The target is the RNA polymerase-binding transcription factor CarD, from Eubacteriales.

Target sequence: MFHVGDKVVYPMHGAGIIESIEDREVFCKRSRYYIIKMILGQIKVMVPIDKAGAIGIRKITDMEGYDQVMRILSGNYKIMDKKWNKRYRENEAKLKEGNINDIAEIVNYLNYMNKKGKLSTGEKKMLVQSRQMLVSELALIKNVCYEEMERDVDKILNICEL

Starting binder sequence: SEEEREARIFEEIIKELEKRMDEFEKKKLSRKEKVEALKKLLRKFIKEHPELSSPENNIDMFVKLQLVPLPELTEKEMEEIVKVVEEAQ

A model of the two together, with the target as the first chain:
């Protein structure tokens, strides 16, 4: 059960804040909803309380988790399967699970491969999506805006490139 | 099994909606054109899958639609989309 003010992650879509809990009727069914203000795009999403667990909504991680992500992004990427279709499916499943360390490993790997010109169109979209998920969560951990955290992450990824 | 079939159909509908919104982005359609195209797609899918017409399935669709590439739908636009789902039932 989340409370107003809780910082949460919506898998595949990023981090947001529980703005309110409201009774709403949708399709002739009255339910209680979390109203989540997503940091990316500044949109509000209504989620039935009883579906939040099945969707995989979770609280953001802590500063130790933040530090671990920064270590991953600063380090060497983790070698992944060379077979494109298997690699894509494994990474897609990891993004749906929403583990921040896995997301960071995916961002690190795909960023490196993108700079080498070795990403498919689907993997380029996955890099954009995974980076947005990661940056949005990190921004809420540090209590900074998305754009500030995006610049910090970009600096780390570009430095490791050199 | 029936629940598994419905879930698979929902996944296919959502994937098609995402694909079509991506195509609309490439065509640089206006926001109004995208909303109208979304409404037409939803009418078509609901008509093709009348077995999905239940309060639970409609709510699942509603939650997923908020996250399709028109994430900035106004409350009025969202009400219009809900009405399309209700009317196509």

Every structure and binding effect described here is a computational prediction, not a measurement.

## Round 1

Problem: Is binding stronger or weaker when the binder carries E56->I + I59->V + F62->K?

Solution: Weaker, by prediction, so the starting design remains the incumbent. There, binder E56 forms a salt bridge with target K29, I59 lies against target K29 and K51, and F62 meets target V26, F27 and M46. The variant cannot be placed reliably. Losing a charge pair and bringing lysine to a nonpolar patch could both be costly.

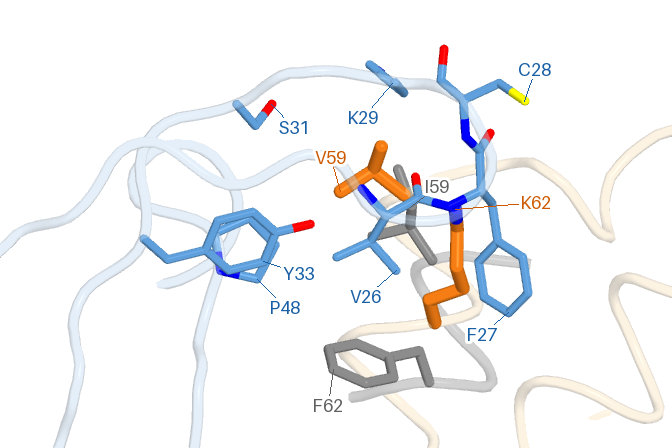
I59->V + F62->K overlaid on the incumbent's pose near target V26, F27, K29 and P48, with old side chains gray, new ones orange and target residues blue. These views use one predicted model apiece and draw its polar contacts as dashes; some don't hold up in repeat predictions, and the text doesn't count them.

## Round 2

Problem: Is D22->A + E56->I + F62->Y likely to harm binding?

Solution: Yes, it is predicted to, and the incumbent stays. Binder D22 only grazes target K125, while isoleucine at 56 cannot keep the salt bridge to target K29. Tyrosine preserves the ring at 62 but adds a hydroxyl that may sit poorly among target V26, F27 and M46. Without a dependable pose, the cause is uncertain.

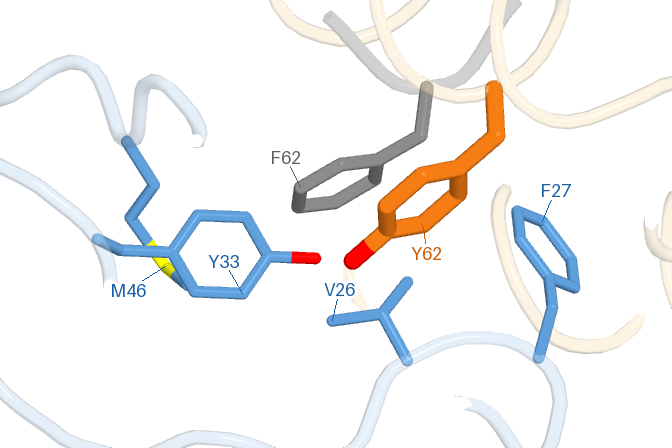
F62->Y overlaid on the incumbent's pose, beside target V26, F27, Y33 and M46.

## Round 3

Problem: Is P55->T + Q66->K favourable or unfavourable for binding?

Solution: Unfavourable in the prediction, so neither mutation is kept. Binder P55 merely brushes target F27, but Q66 rests against target V45 and M46 and hydrogen-bonds to the M46 backbone. The variant's placement is unresolved. Lysine lacks glutamine's ability to both donate and accept hydrogen bonds, which may matter beside this target strand.

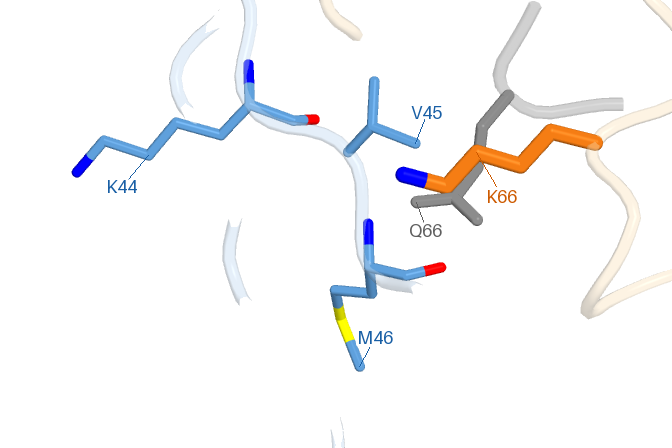
Q66->K overlaid on the incumbent's pose, beside target K44, V45 and M46.

## Round 4

Problem: Could L67->F weaken the interaction with the target?

Solution: Unlikely; it is predicted to strengthen it, and the variant becomes the incumbent. Leucine and phenylalanine at binder position 67, on helix 3, both contact target Y10, H13 and V45. Since the partners are unchanged, the larger, flat ring probably fills this partly aromatic site more completely.

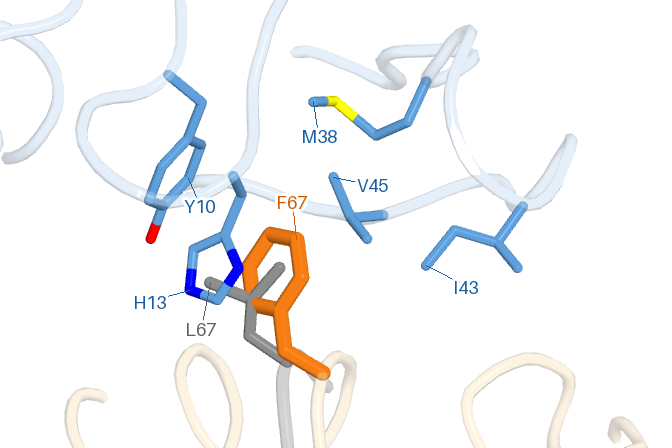
L67->F among target Y10, H13, M38, I43 and V45.

## Round 5

Problem: How would you describe the impact of F10->I + N58->Q + E77->D on binding?

Solution: Positive, as modelled, and all three carry forward. Binder positions 10, on helix 1, and 77, on helix 4, have no lasting target contact before or after. Position 58 touches target F27 with either amide, though glutamine's extra reach may help. The gain comes despite binder E56 and D60 losing salt bridges to target K51, and no single mutation can be credited.

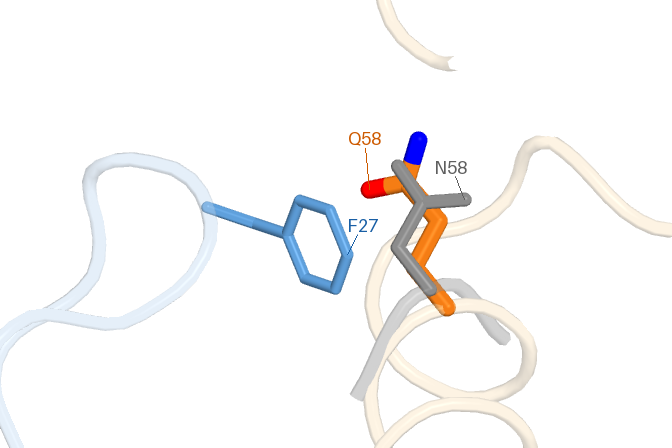
N58->Q beside target F27.

## Round 6

Problem: Which word fits the binding of the S54->K + Q58->I variant: stronger or weaker?

Solution: Stronger, by prediction, and both mutations enter the incumbent. Binder loop position 54 makes no persistent target contact as serine or lysine. Isoleucine at 58 lies against target F27, just as glutamine does. These contacts do not reveal which mutation helps.

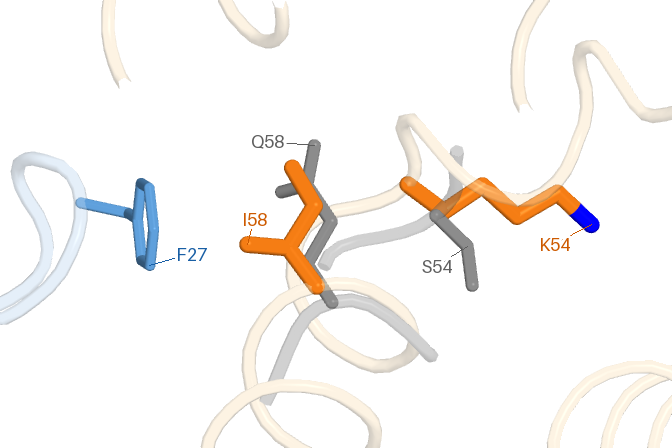
S54->K + Q58->I, shown with target F27.

## Round 7

Problem: Is E56->Y + F62->V likely to be harmful to binding?

Solution: Yes, the predicted loss is large, and the pair is dropped. Binder position 62 goes from contacting target V26, F27 and M46 to F27 alone, suggesting that valine is too short to span the patch. Position 56 also loses its faint contact with target K51, so the tyrosine may share the blame.

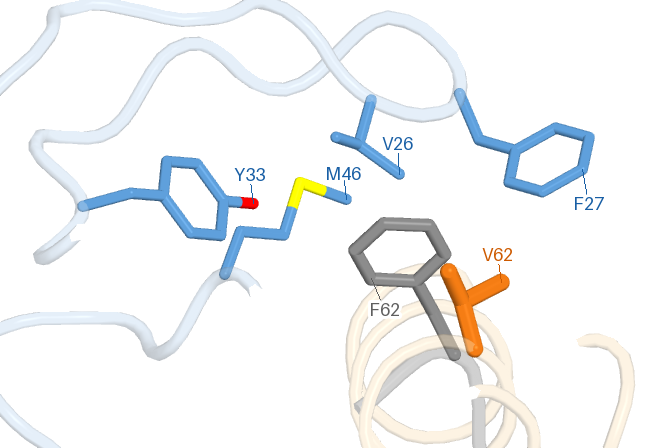
F62->V near target V26, F27, Y33 and M46.

## Round 8

Problem: Would you call I59->L + F62->Y favourable or unfavourable for binding?

Solution: Strongly unfavourable, as computed, so the incumbent holds. Binder position 59 trades target V26 for F27 and P48 while keeping K51. Binder Y62 retains target F27 but loses V26 and M46. Elsewhere, binder E86 gains target F27 and binder F67 loses target I43. The added hydroxyl, the altered branching or both may disturb how helix 3 sits.

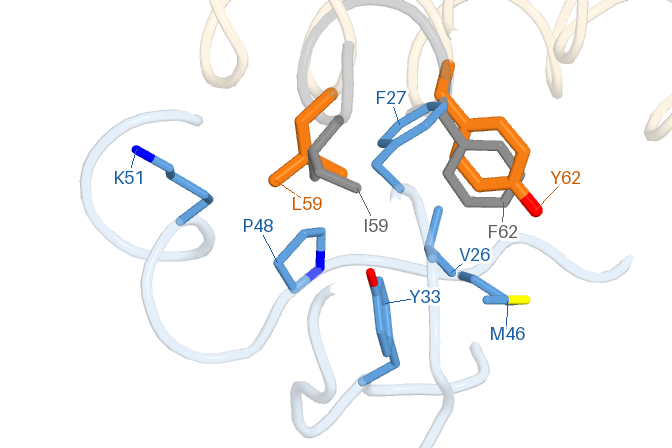
I59->L + F62->Y near target V26, F27, M46, P48 and K51.

## Round 9

Problem: Could I58->L + I59->M + F62->S weaken the interaction?

Solution: Yes, it is expected to weaken it greatly, and none is kept. Binder L58 still meets target F27, while M59 keeps target V26 and exchanges K51 for F27 and P48. Small, polar S62 reaches only target F27, which binder V82 no longer contacts. The new methionine contacts apparently cannot offset the losses around them.

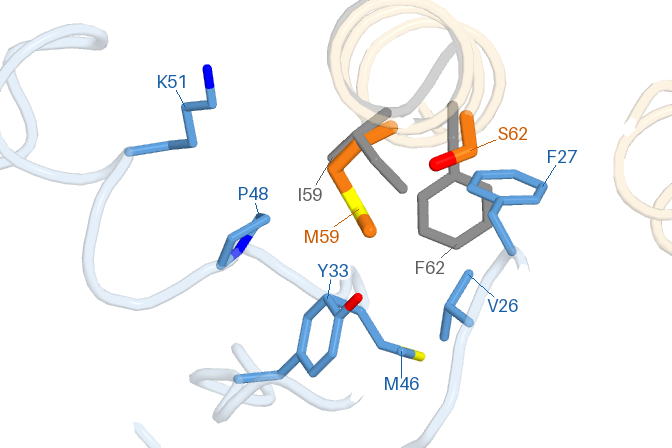
I59->M + F62->S near target V26, F27, M46, P48 and K51.

## Round 10

Problem: What impact does L17->A have on binding?

Solution: A negative one in the prediction, so L17 stays. Neither side chain at this position on binder helix 1 holds a target contact, so the interface offers no explanation. Trimming leucine to alanine might loosen the binder's own fold.

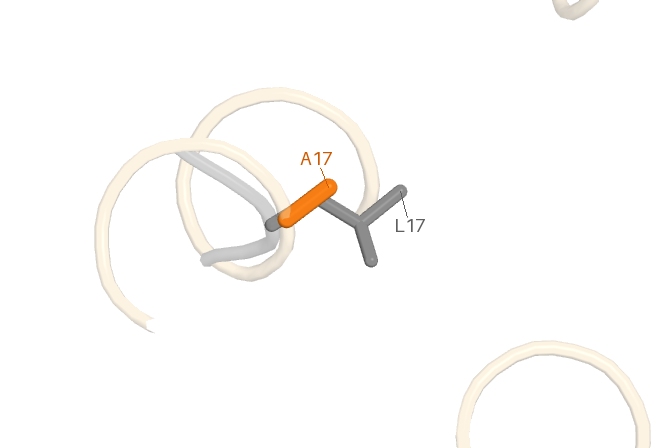
L17->A, with no target residue near enough to draw.

## Round 11

Problem: Does the E56->M + F62->L + F67->H variant bind more strongly or more weakly?

Solution: Far more weakly, by prediction, and it is set aside. In the incumbent, E56 skims target K51, F62 covers target V26, F27 and M46, and F67 contacts target Y10, H13, I43 and V45. No trustworthy pose emerges for the variant. Shrinking one hydrophobic anchor while making the other more polar may be too much at once.

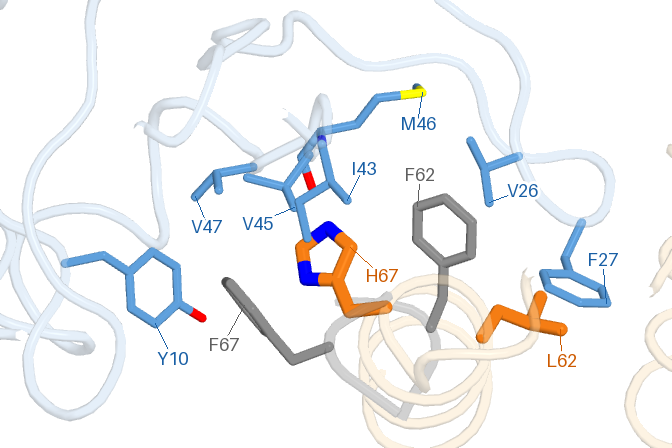
F62->L + F67->H overlaid on the incumbent's pose, near target Y10, V26, F27, I43, V45 and M46.

## Round 12

Problem: Is V63->I likely to hurt binding?

Solution: No, it is predicted to be about neutral, and the incumbent keeps V63. On binder helix 3, valine touches target P48, and isoleucine reaches target I55 as well. There seems to be room for another carbon, but the added contact brings no clear benefit.

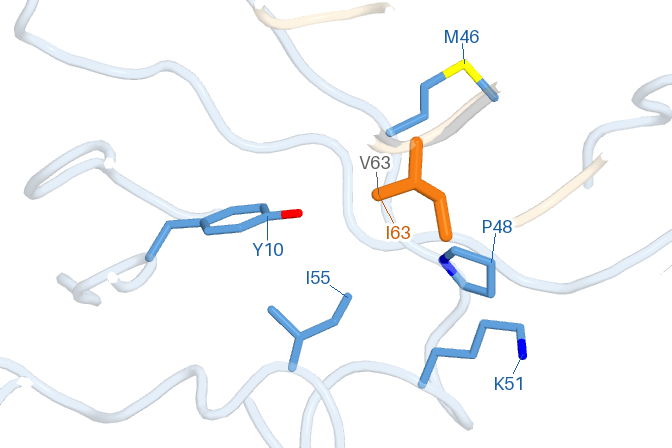
V63->I near target Y10, P48 and I55.

## Round 13

Problem: Is I13->V + P69->V a favourable or unfavourable change for binding?

Solution: Favourable, as modelled, and both carry forward. Neither binder position, 13 on helix 1 or 69 on helix 3, steadily touches the target before or after. However, binder L70 and P71 now meet target I43, and binder E75 gains a salt bridge to target R24. Replacing a helical proline may let the nearby backbone settle differently, though V13 could also contribute.

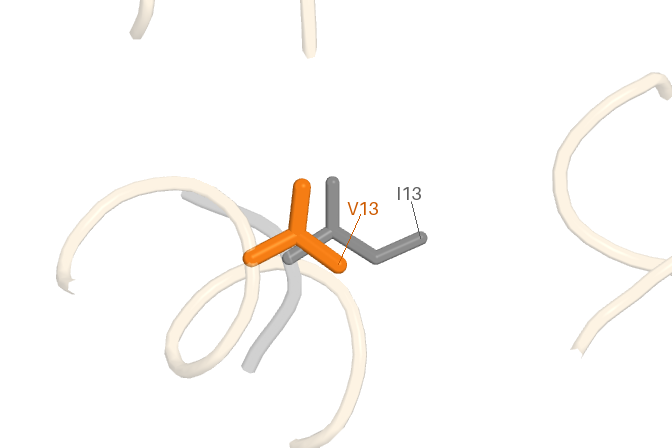
I13->V, with no target residue within drawing range.

## Round 14

Problem: Could F67->Q + P71->Q + E75->F loosen the hold on the target?

Solution: Yes, severely according to the prediction, so the incumbent stands. Its F67 contacts target Y10, H13, M38, I43 and V45, its P71 leans on target I43, and its E75 pairs with target R24. The variant has no reliable placement. Two polar amides probably suit this largely hydrophobic surface poorly, and phenylalanine cannot form the salt bridge.

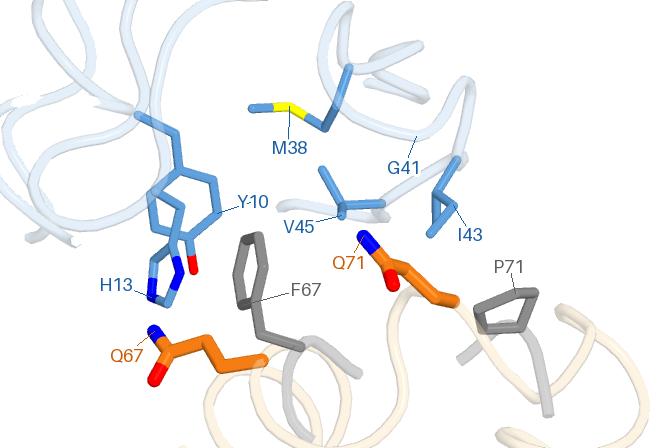
F67->Q + P71->Q near target Y10, H13, M38, I43 and V45.

## Round 15

Problem: How would you describe the effect of F62->L + E86->P on binding?

Solution: Negligible, as computed, and the incumbent is unchanged. Binder L62 only brushes target V26 and F27, where F62 sits snugly, and position 86 on helix 4 loses its slight contact with target F27. The thinner contacts do not explain the tie, but it suggests that a sizeable nonpolar side chain can stand in for the ring here.

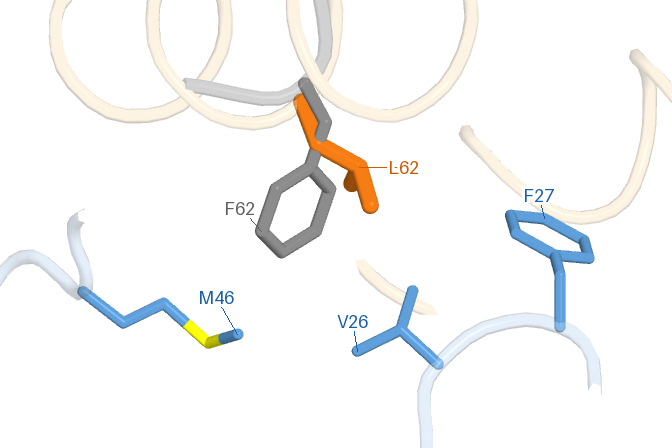
F62->L beside target V26, F27 and M46.

## Round 16

Problem: Stronger or weaker: which describes binding with E56->D + P71->N?

Solution: Weaker, by prediction, so both are discarded. Binder D56 forms a salt bridge with target K29, where E56 only grazes target K51. Binder N71 keeps the loop's contact with target I43 and adds a hydrogen bond to the backbone of target G41. Meanwhile, binder F67 loses target M38. The new polar contacts may not repay that loss and the cost of shedding water.

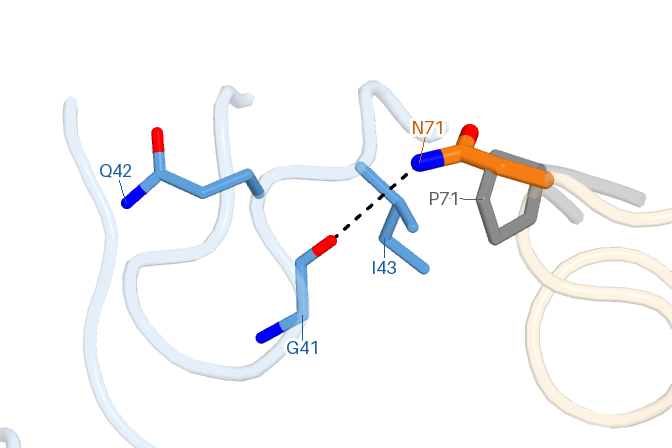
P71->N beside target G41, Q42 and I43.

## Round 17

Problem: Is I58->Q likely to be harmful to binding?

Solution: No, it is predicted to help, and glutamine returns to the incumbent. Either residue contacts target F27, but binder I59, V85 and E86 now close around that ring too. Binder I59 leaves target V26, and binder E75 loses its salt bridge to target R24. Fuller enclosure of F27 may explain the gain. This also hints that S54->K drives the improvement in round 6, although the surrounding sequence differs.

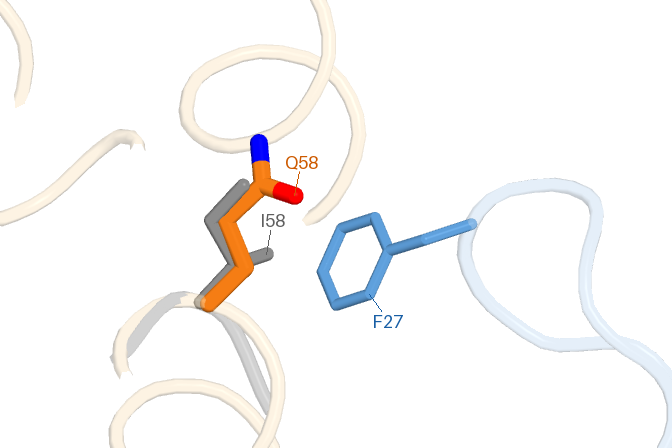
I58->Q beside target F27.

## Round 18

Problem: Is D60->N + V63->I favourable or unfavourable for binding?

Solution: Very unfavourable in the prediction, and neither is adopted. Binder D60 has no stable target partner, V63 contacts target Y10 and P48, and the variant cannot be positioned with confidence. Since V63->I alone is neutral in round 12, suspicion falls on D60->N, though isoleucine may fit this incumbent less well. The contacts do not settle it.

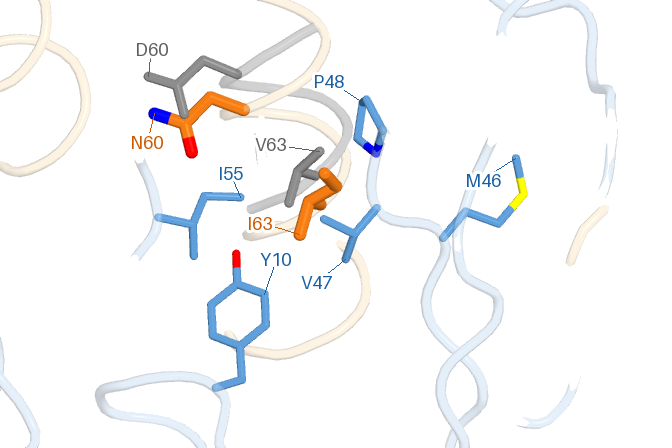
D60->N + V63->I overlaid on the incumbent's pose, near target Y10, M46, P48 and I55.

## What the predictions favour

The best design is the incumbent from round 17, carrying F10->I + I13->V + S54->K + N58->Q + L67->F + P69->V + E77->D. It is predicted to bind far better than the start, with a confidently modelled interface.

Final binder sequence: SEEEREARIIEEVIKELEKRMDEFEKKKLSRKEKVEALKKLLRKFIKEHPELSKPENQIDMFVKLQFVVLPELTEKDMEEIVKVVEEAQ

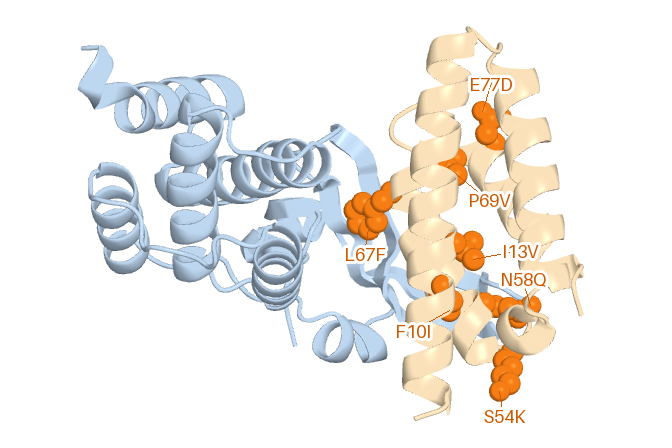
The final complex, with the target pale blue, the binder pale orange and side chains that differ from the start as orange spheres.

The predictions favour a binder whose helix 3 spans two largely hydrophobic patches on CarD. At one, phenylalanine at binder position 67 covers target Y10, H13, M38, I43 and V45, supported by binder L70 and P71. At the other, binder Q58, I59, F62, V82, V85 and E86 surround target F27. Glutamine is preferred to isoleucine at 58, and position 62 appears to need nonpolar bulk: phenylalanine also reaches target V26 and M46, while leucine is tolerated in one combination.

Alongside these patches, the favoured binder keeps a compact hydrophobic residue at 63, against target Y10 and P48, and glutamine at 66, hydrogen-bonded to the backbone of target M46. Binder E11 and K15 form salt bridges with target K96 and E92, respectively, though neither is tested by mutation and other salt bridges vanish in improved designs.

The predictions disfavour variants with polar residues at binder position 67, small or polar ones at 62, lysine at 66 or asparagine at 60, with the caution that each appears only alongside other mutations. They also favour keeping binder L17, even though it has no steady hold on the target.